The target is phosphopantetheine adenylyltransferase, an enzyme of coenzyme A biosynthesis, from a Bacillota bacterium.

Target sequence: MRKCVFAGTFDPFTVGHEDTVNKCLALFDEVVVALAENKQKHCFFSAQAREEMIGAVFAHEPRVRVVRWEGVIADLLAAEDTPFYVRGVRDGTDFAYETADFYASRDLDDKLIALYIPAEQRHLHVSSTLVKNCIAFGKPIGRYVPQAVLDYIRKRGNPHV

The starting design is a 68-residue minibinder: DDDDDDDDEESARRIERFLDSLAAAPDERPGPDRKYFEKLHIYVVAGSGVEVEVTGALLRALARRRRR

Co-folded model of the target and the binder:
């Protein structure tokens, strides 16, 4: 059975991220959504909160599993017994940048296979940064996040977003 | 020595196996949402440097070859 790893900070998980997972489900039998923990990066939501939000989005999809991961993604791929690493990209310029970064890191494991999945045009403006800015100013976020994420954020002190 | 060339060849075989499995008959590819398959456009890049652009058109062409 085919498995992939889709890694990111997901602070928070957006409709763009959701679309990437749905495309992975068309290609793979299991999708591991890996929350990358970087101790040097300050996140708006705790790792537990981000894990709970993603879990709620895919509560009815047993092929999606959410894990928290601190360390090199190559080690997670080995632990999951898959070479397939997934990234979302916005356009061809973003793809060139992402592949250059990937090649610079390939000393980690050259057996990895990266899948770069272009964003739908309707999601090109959606980002976790946009969502965080909207939260800070009390602006609506429902167009940018899955319903489960919206519900979670509203219940945690943001009733008007 | 020339171990790098062997890694490229292995990566190409892994990509080929992946593409063949995607092009296989529908009953061999479980998944609730085949509609994304029509719009498929992804880039597959091996750590060795092998790059392949994969589209629905490519997968349909591979499926036609399997029928001979």
């Amino acid at each position: 059975m085919r498995k992939c790893v889709f890694a990111g900070t997901f602070d928070p998980f957006t409709v763009g991220h959701e679309d990437t997972v749905n495309k992975c489900l068309a290609l793979f039998d299991e999708v591991v959504v890996a929350l990358a923990e970087n101790k040097q990066k300050h996140c708006f939501f705790s790792a537990q909160a981000r894990e709970e939000m993603i879990g709620a989005v895919f509560a009815h999809e047993p092929r999606v599993r959410v894990v928290r991961w601190e360390g090199v993604i190559a080690d997670l791929l080995a632990a999951e017994d898959t070479p397939f690493y997934v990234r979302g990209v916005r356009d061809g310029t973003d793809f060139a940048y992402e592949t250059a970064d990937f090649y610079a890191s390939r000393d980690l494991d050259d057996k990895l296979i990266a899948l770069y999945i272009p964003a739908e045009q309707r999601h090109l403006h959606v980002s976790s940064t946009l969502v965080k800015n909207c939260i800070a100013f009390g602006k609506p976020i429902g167009r940018y996040v899955p319903q489960a994420v919206l519900d979670y954020i509203r219940k945690r002190g943001n009733p008007h977003v | 020595d020339d171990d790098d060339d062997d890694d490229d060849e292995e990566s190409a075989r892994r990509i080929e196996r992946f593409l063949d499995s995607l092009a296989a008959a529908p009953d061999e590819r479980p998944g609730p949402d085949r509609k994304y398959f029509e719009k498929l456009h992804i880039y597959v890049v091996a750590g060795s440097g092998v790059e392949v652009e994969v589209t629905g058109a490519l997968l349909r062409a591979l499926a036609r070859r399997r029928r001979r």

The site spans a target helix bearing Asn22, Ala26 and Leu27, a strand running from Ile113 to Pro118, and neighbors including Arg2, Phe95 and Arg106. The binder's first two helices lie against this surface, and its first strand pairs with the target's. All structures and outcomes here come from computation, and none from experiment. Each trial alters the working design, the best so far, and a higher rank means better predicted binding.

Trial 1. How does p.Pro32Arg/p.Asp33Glu, in the binder's second helix, compare with the start?

Result: It ranks about the same and is not kept. Pro32 only grazes target Arg63, and arginine puts a like charge beside that residue. Glu33 brushes target Ala26, where aspartate had no steady contact. Neither adds a substantial interaction.

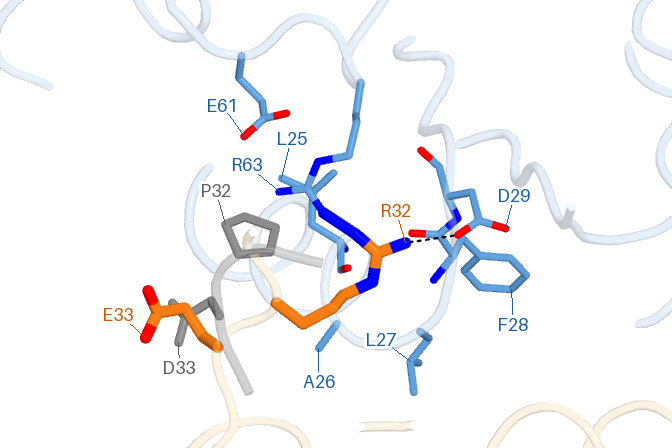
Close-up of p.Pro32Arg/p.Asp33Glu near target Ala26 and Arg63, with old side chains gray, new ones orange and target residues blue. Throughout, dashed lines are the polar contacts of just the one model drawn; the description keeps to bonds found in a majority of the models.

Trial 2. What happens with p.Tyr36His/p.Gly49Trp, in the second helix and second strand?

Result: The variant ranks lower and is dropped. Tyr36 had rested on target Asn22, Lys23 and Ala26, while Gly49 skimmed target Tyr103 and Arg106. No reliable pose emerges now. The smaller histidine may cover the helix less well, or tryptophan may not fit where glycine did.

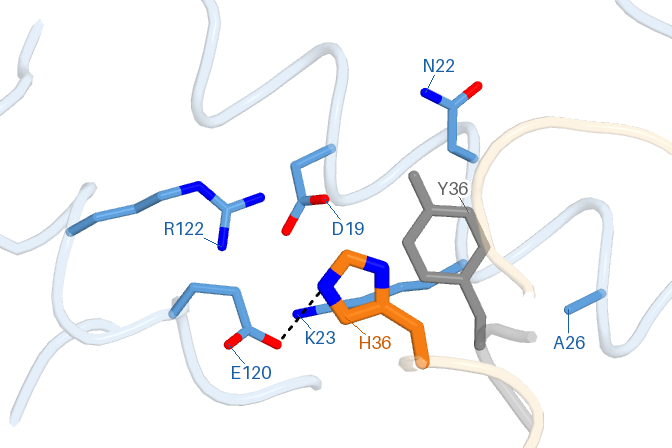
Position 36 in p.Tyr36His, with target Asn22, Lys23 and Ala26.

Trial 3. Where does p.Phe18Lys/p.Leu40Tyr/p.Gly47Ile/p.Glu51Gln rank?

Result: Lower, so the start remains the working design. In the first helix, Phe18 had nestled among target Arg2, Phe28, Phe84 and Leu115. In the loops, Leu40 touched target Leu27 and the Gly47 backbone hydrogen-bonded to target Arg106 and Leu112. Glu51 barely reached target Tyr103. The variant cannot be placed with confidence. Lysine in a largely oily pocket is a plausible cause, though nothing isolates it.

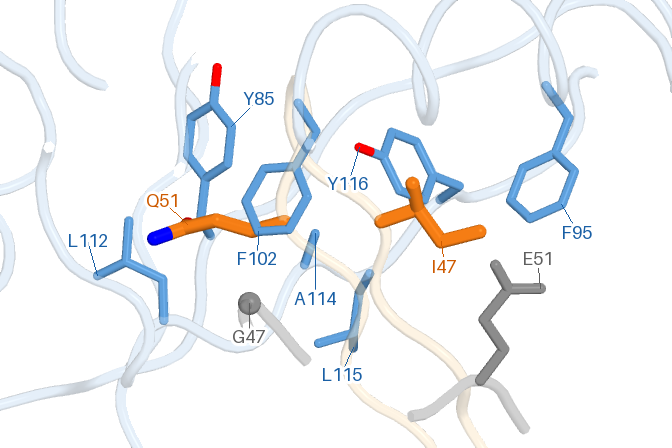
The substitutions p.Gly47Ile/p.Glu51Gln laid onto the earlier pose, with target Phe95, Phe102 and Leu112.

Trial 4. How does p.Phe18Ile/p.Ala46Leu fare?

Result: Its rank is essentially unchanged, and it is set aside. Ile18 gives up the phenylalanine's contacts for target Ile113, which Leu46 in the first strand also packs against, where alanine barely reached. Binder Leu22 loses target Leu27, but binder Arg29 and Asp33 gain salt bridges to target Asp29 and Arg63, and Tyr36 hydrogen-bonds to target Asn22. Gains and losses may cancel.

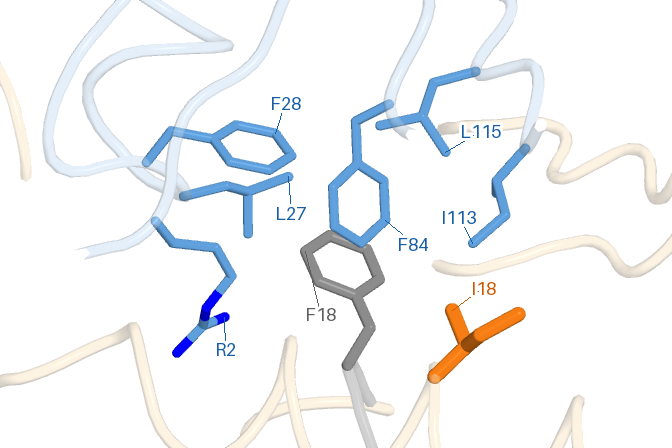
Position 18 in p.Phe18Ile, with target Phe28, Phe84, Ile113 and Leu115.

Trial 5. What does p.Asp7Glu/p.Leu22Lys do in the first helix?

Result: It ranks lower and is discarded. Asp7 sat near the like charge of target Asp110, and Leu22 lay against target Leu27. The model finds no convincing pose for the variant. Glutamate preserves the charge at 7, so the likelier cause is lysine replacing a hydrophobic contact close to target Arg2.

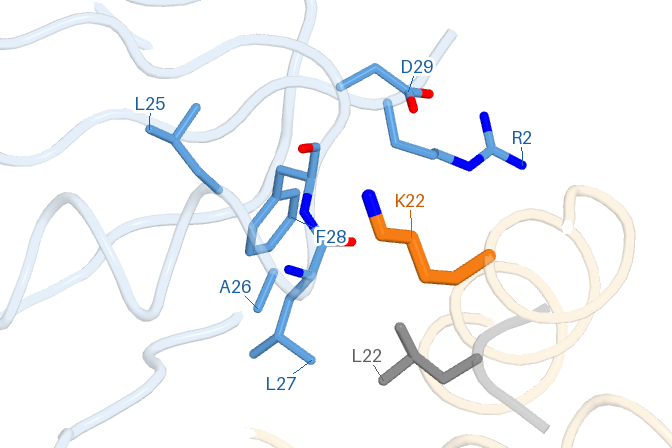
The substitution p.Leu22Lys beside target Arg2 and Leu27.

Trial 6. And p.Leu22Val/p.Ala25Ser, in the same helix?

Result: This pair ranks higher and becomes the working design. Val22 retains target Leu27 and adds packing on target Arg2, while position 25 has no steady contact before or after. Binder Phe18 loses target Leu115, and Tyr43 loses target Phe95. A compact hydrophobic side chain may fit better at 22, although serine could contribute.

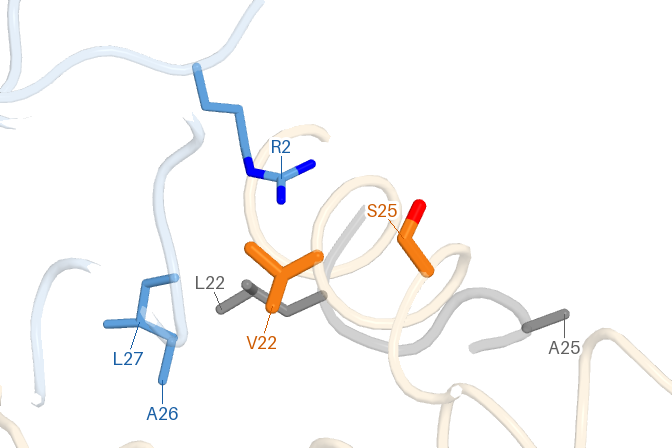
Close-up of p.Leu22Val/p.Ala25Ser with target Arg2, Ala26 and Leu27.

Trial 7. What follows from p.Ile42Met/p.Gly47Pro, at either end of the first strand?

Result: The design moves higher, and both substitutions are carried forward. Met42 keeps isoleucine's contacts with target Leu115 and Ile117 and also reaches Leu27. Pro47 keeps the backbone hydrogen bond to target Arg106. Lacking an amide hydrogen, it loses the one to Leu112, but its ring packs against target Arg106, Asp110 and Leu112. Binder Phe18 regains target Leu115. The added packing probably outweighs the lost bond.

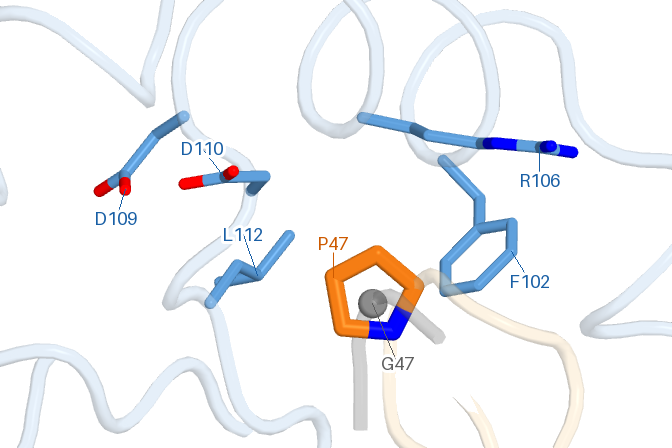
The substitution p.Gly47Pro among target Arg106, Asp110 and Leu112.

Trial 8. How does p.Arg29Val/p.Pro30Trp, in the loop after the first helix, turn out?

Result: It falls lower and is not adopted. Although close to the like charge of target Arg2, Arg29 had formed a salt bridge with target Asp29, hydrogen-bonded to the backbone of target Ala26 and Leu27, and packed along that stretch. Pro30 had leaned on target Arg63. Neither replacement holds a steady contact, and losing these interactions with nothing in return may explain the drop.

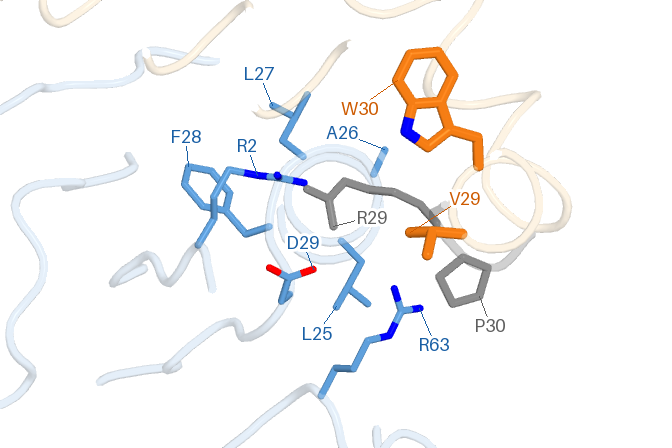
Close-up of p.Arg29Val/p.Pro30Trp with target Ala26, Leu27, Asp29 and Arg63.

Trial 9. What is the effect of p.Val45Glu/p.Glu51Arg, one in each strand?

Result: The ranking holds level, and the working design stays. Glu45 preserves valine's backbone bond to target Ala114 and its packing on Tyr116, but loses target Phe102. Arg51 newly reaches target Phe95, and binder Tyr43 gains packing on target Tyr116. Strand pairing uses the backbone, which may be why a charged side chain is tolerated here.

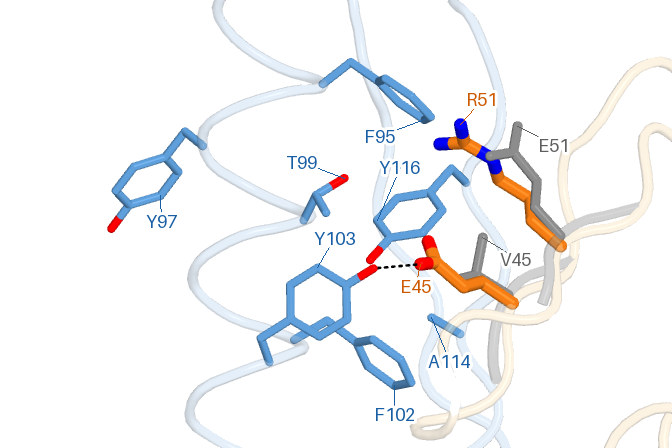
The pair p.Val45Glu/p.Glu51Arg with target Phe95, Phe102, Ala114 and Tyr116.

Trial 10. Where does p.Arg14Ile/p.Arg29Tyr land?

Result: It ranks lower and is left behind. In the first helix, Arg14 had hydrogen-bonded to the backbone of target Lys111 and packed on Lys111 and Ile113. Isoleucine keeps only Ile113. Tyr29 retains just target Ala26 from the arginine's network. Polar contacts vanish at both positions, so neither can be singled out.

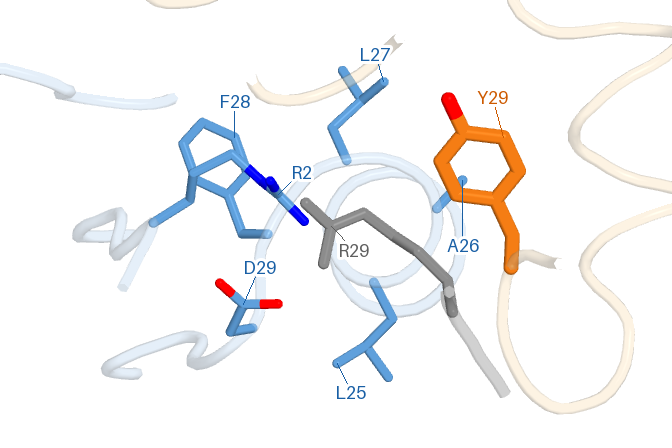
The substitution p.Arg29Tyr near target Ala26, Leu27 and Asp29.

Trial 11. What comes of p.Ala46Lys/p.Gly49Asn, on either side of the loop between the strands?

Result: The pair ranks far lower and is rejected. Ala46 had only brushed target Phe102 and Leu112, and Gly49 had no steady contact, yet the variant has no dependable pose. Those sparse contacts do not explain the drop. Charge at 46 may be unwelcome, or the turn may need glycine, which was also replaced in trial 2.

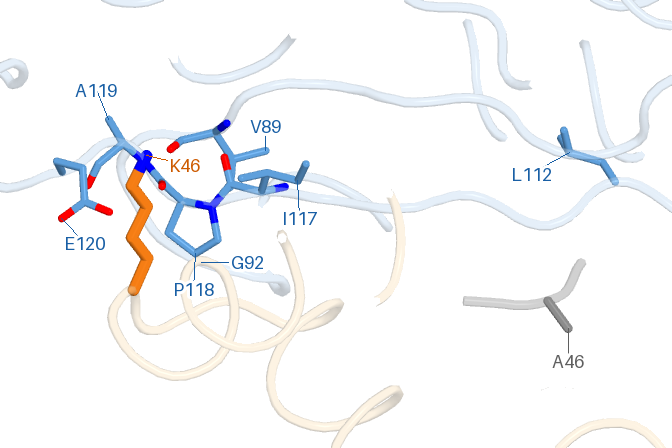
The substitution p.Ala46Lys laid onto the earlier pose, with target Leu112, Ile117 and Pro118.

Trial 12. How does p.Ser21Asp/p.Arg29Ile/p.Asp33Gln/p.Lys39Arg compare?

Result: It ranks far higher and takes over as the working design. In the second helix, two previously idle positions engage. Gln33 packs on target Leu25 and Ala26, and Arg39 forms salt bridges with target Asp19 and Glu120, despite nearby target Arg122. Asp21 packs on target Arg2 in place of serine's hydrogen bond, while Ile29 barely meets target Ala26. Binder Phe37 gains target Leu27, and Phe18 loses target Arg2.

The new salt bridges are an attractive explanation, but the credit belongs to the set. Arg29 is evidently dispensable in this company.

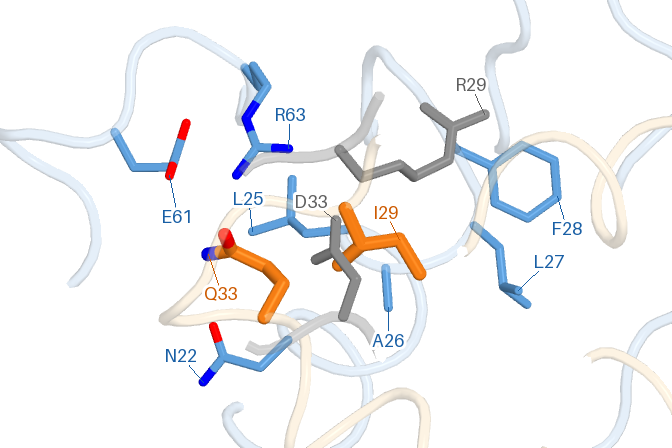
Close-up of p.Arg29Ile/p.Asp33Gln with target Leu25, Ala26 and Arg63.

Trial 13. What about p.Glu16Leu/p.Val52Met, in the first helix and second strand?

Result: The rank hardly moves, and the pair is not retained. Neither position steadily touches the target before or after, so the new hydrophobic side chains appear to add nothing to the interface.

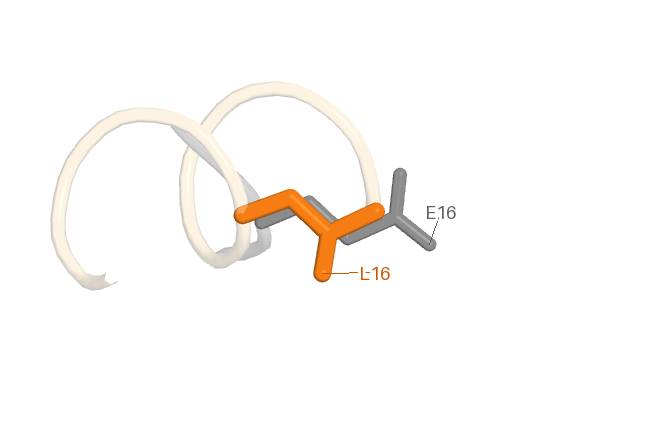
The substitution p.Glu16Leu, with no target residue close enough to draw.

Trial 14. How does p.Lys35Pro/p.Ser48Thr, in the second helix and the loop between the strands, perform?

Result: It places higher and is carried forward. Neither position has a steady target contact in either design, but binder Gln33 gains a hydrogen bond to target Arg63. The effect seems indirect, perhaps through proline restricting the nearby backbone.

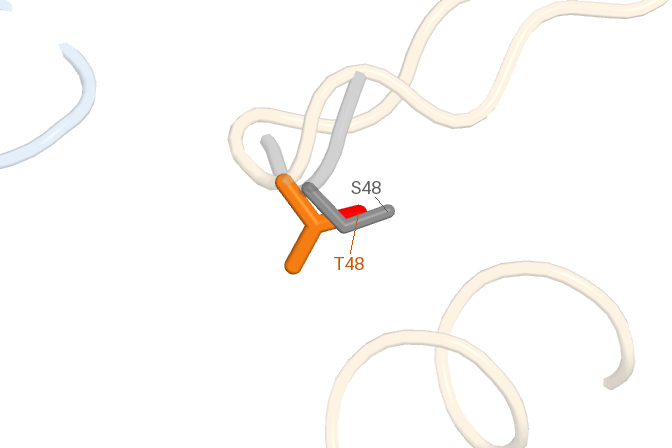
The substitution p.Ser48Thr, with no target residue within drawing range.

Trial 15. What does p.Asp1Ser/p.Glu9Ala/p.Glu51Arg/p.Ala57Glu bring?

Result: It ranks about even, leaving the working design as it is. Positions 1, 9 and 57, at the terminus and in the first and third helices, remain without steady contacts. Arg51 swaps a glancing touch on target Tyr97 for packing on Phe95. As in trial 9, that contact comes with no net gain.

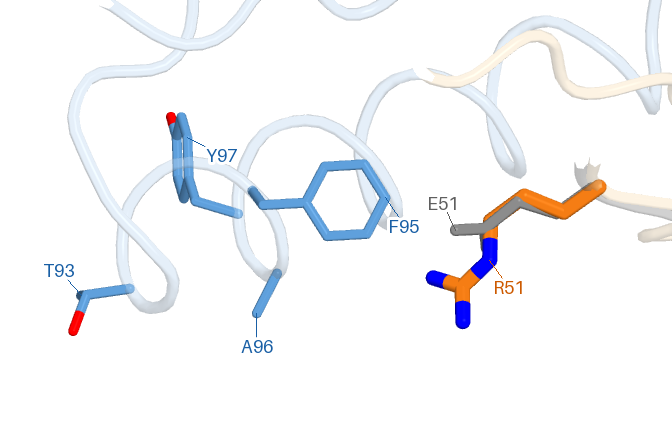
The substitution p.Glu51Arg near target Phe95 and Tyr97.

Trial 16. What happens with p.Val45Leu/p.Leu59Tyr, in the first strand and third helix?

Result: The variant ranks far lower and is abandoned. Leu45 keeps target Ala114 and Tyr116 and adds Phe95, Thr99 and Tyr103, while Tyr59 loses leucine's faint touch on target Leu27. Binder Ile29 and Pro47 gain packing on target Ala26 and Phe102, respectively. However, binder Asp21 and Val22 lose contacts with target Arg2, and Tyr36 loses its hydrogen bond to target Asn22. Either substitution may shift the binder, so extra local packing need not improve the whole.

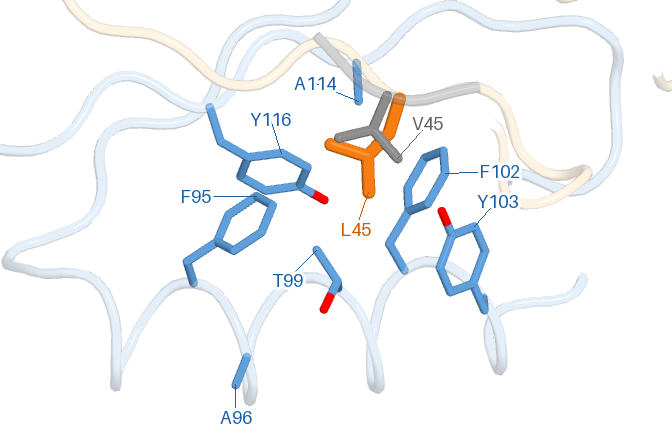
The substitution p.Val45Leu among target Phe95, Thr99, Tyr103 and Tyr116.

Trial 17. Where does p.Pro26Val/p.Arg66Met, in the first and third helices, rank?

Result: Higher, and both substitutions are kept. Neither position steadily contacts the target before or after. Elsewhere, binder Ser25 hydrogen-bonds to target Arg2, Gln33 hydrogen-bonds to target Asn22, and Ile29 packs on target Ala26. Val22 loses target Arg2, and Tyr36 loses its bond to target Asn22. Removing proline may let the end of the helix settle differently, but the cause is uncertain.

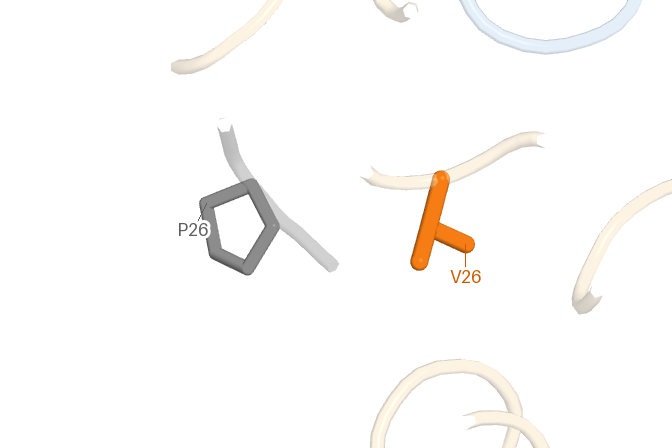
The substitution p.Pro26Val, with the old binder laid onto the new pose and no target residue close enough to draw.

The best design overall combines trials 6, 7, 12, 14 and 17. It ranks far higher than the start, and its interface is predicted with confidence.

Final sequence: DDDDDDDDEESARRIERFLDDVAASVDEIPGPQRPYFERLHMYVVAPTGVEVEVTGALLRALARRMRR

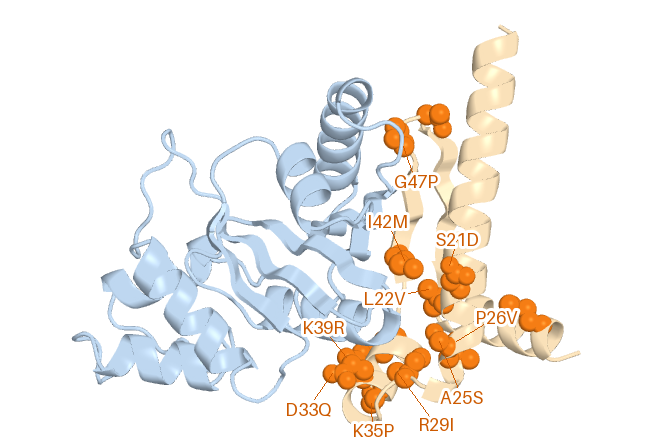
The final complex, with the target pale blue, the binder pale orange and side chains that differ from the start as orange spheres.

The predictions favor a binder that pairs a strand with the target and covers the adjoining hydrophobic surface. Binder Tyr43 and Val45 supply backbone bonds to target Tyr116 and Ala114, and proline at 47 packs against target Phe102, Arg106 and Leu112. Nonpolar Val22, Phe37, Leu40 and Met42 surround target Leu27. Position 18 suits a hydrophobic side chain, with phenylalanine reaching target Phe28, Phe84 and Leu115, and aromatic Tyr36 lies along the target helix.

Around the rim, the favored design uses polar side chains: Arg14 for the backbone of target Lys111, Ser25 for target Arg2, Gln33 for target Asn22 and Arg63, and Arg39 for target Asp19 and Glu120.

The predictions argue against lysine at 18, 22 or 46, replacing Gly49, combining Leu45 with Tyr59, and giving up rim contacts without gaining others. Because the substitutions came in groups, each of these is an inference about the individual position.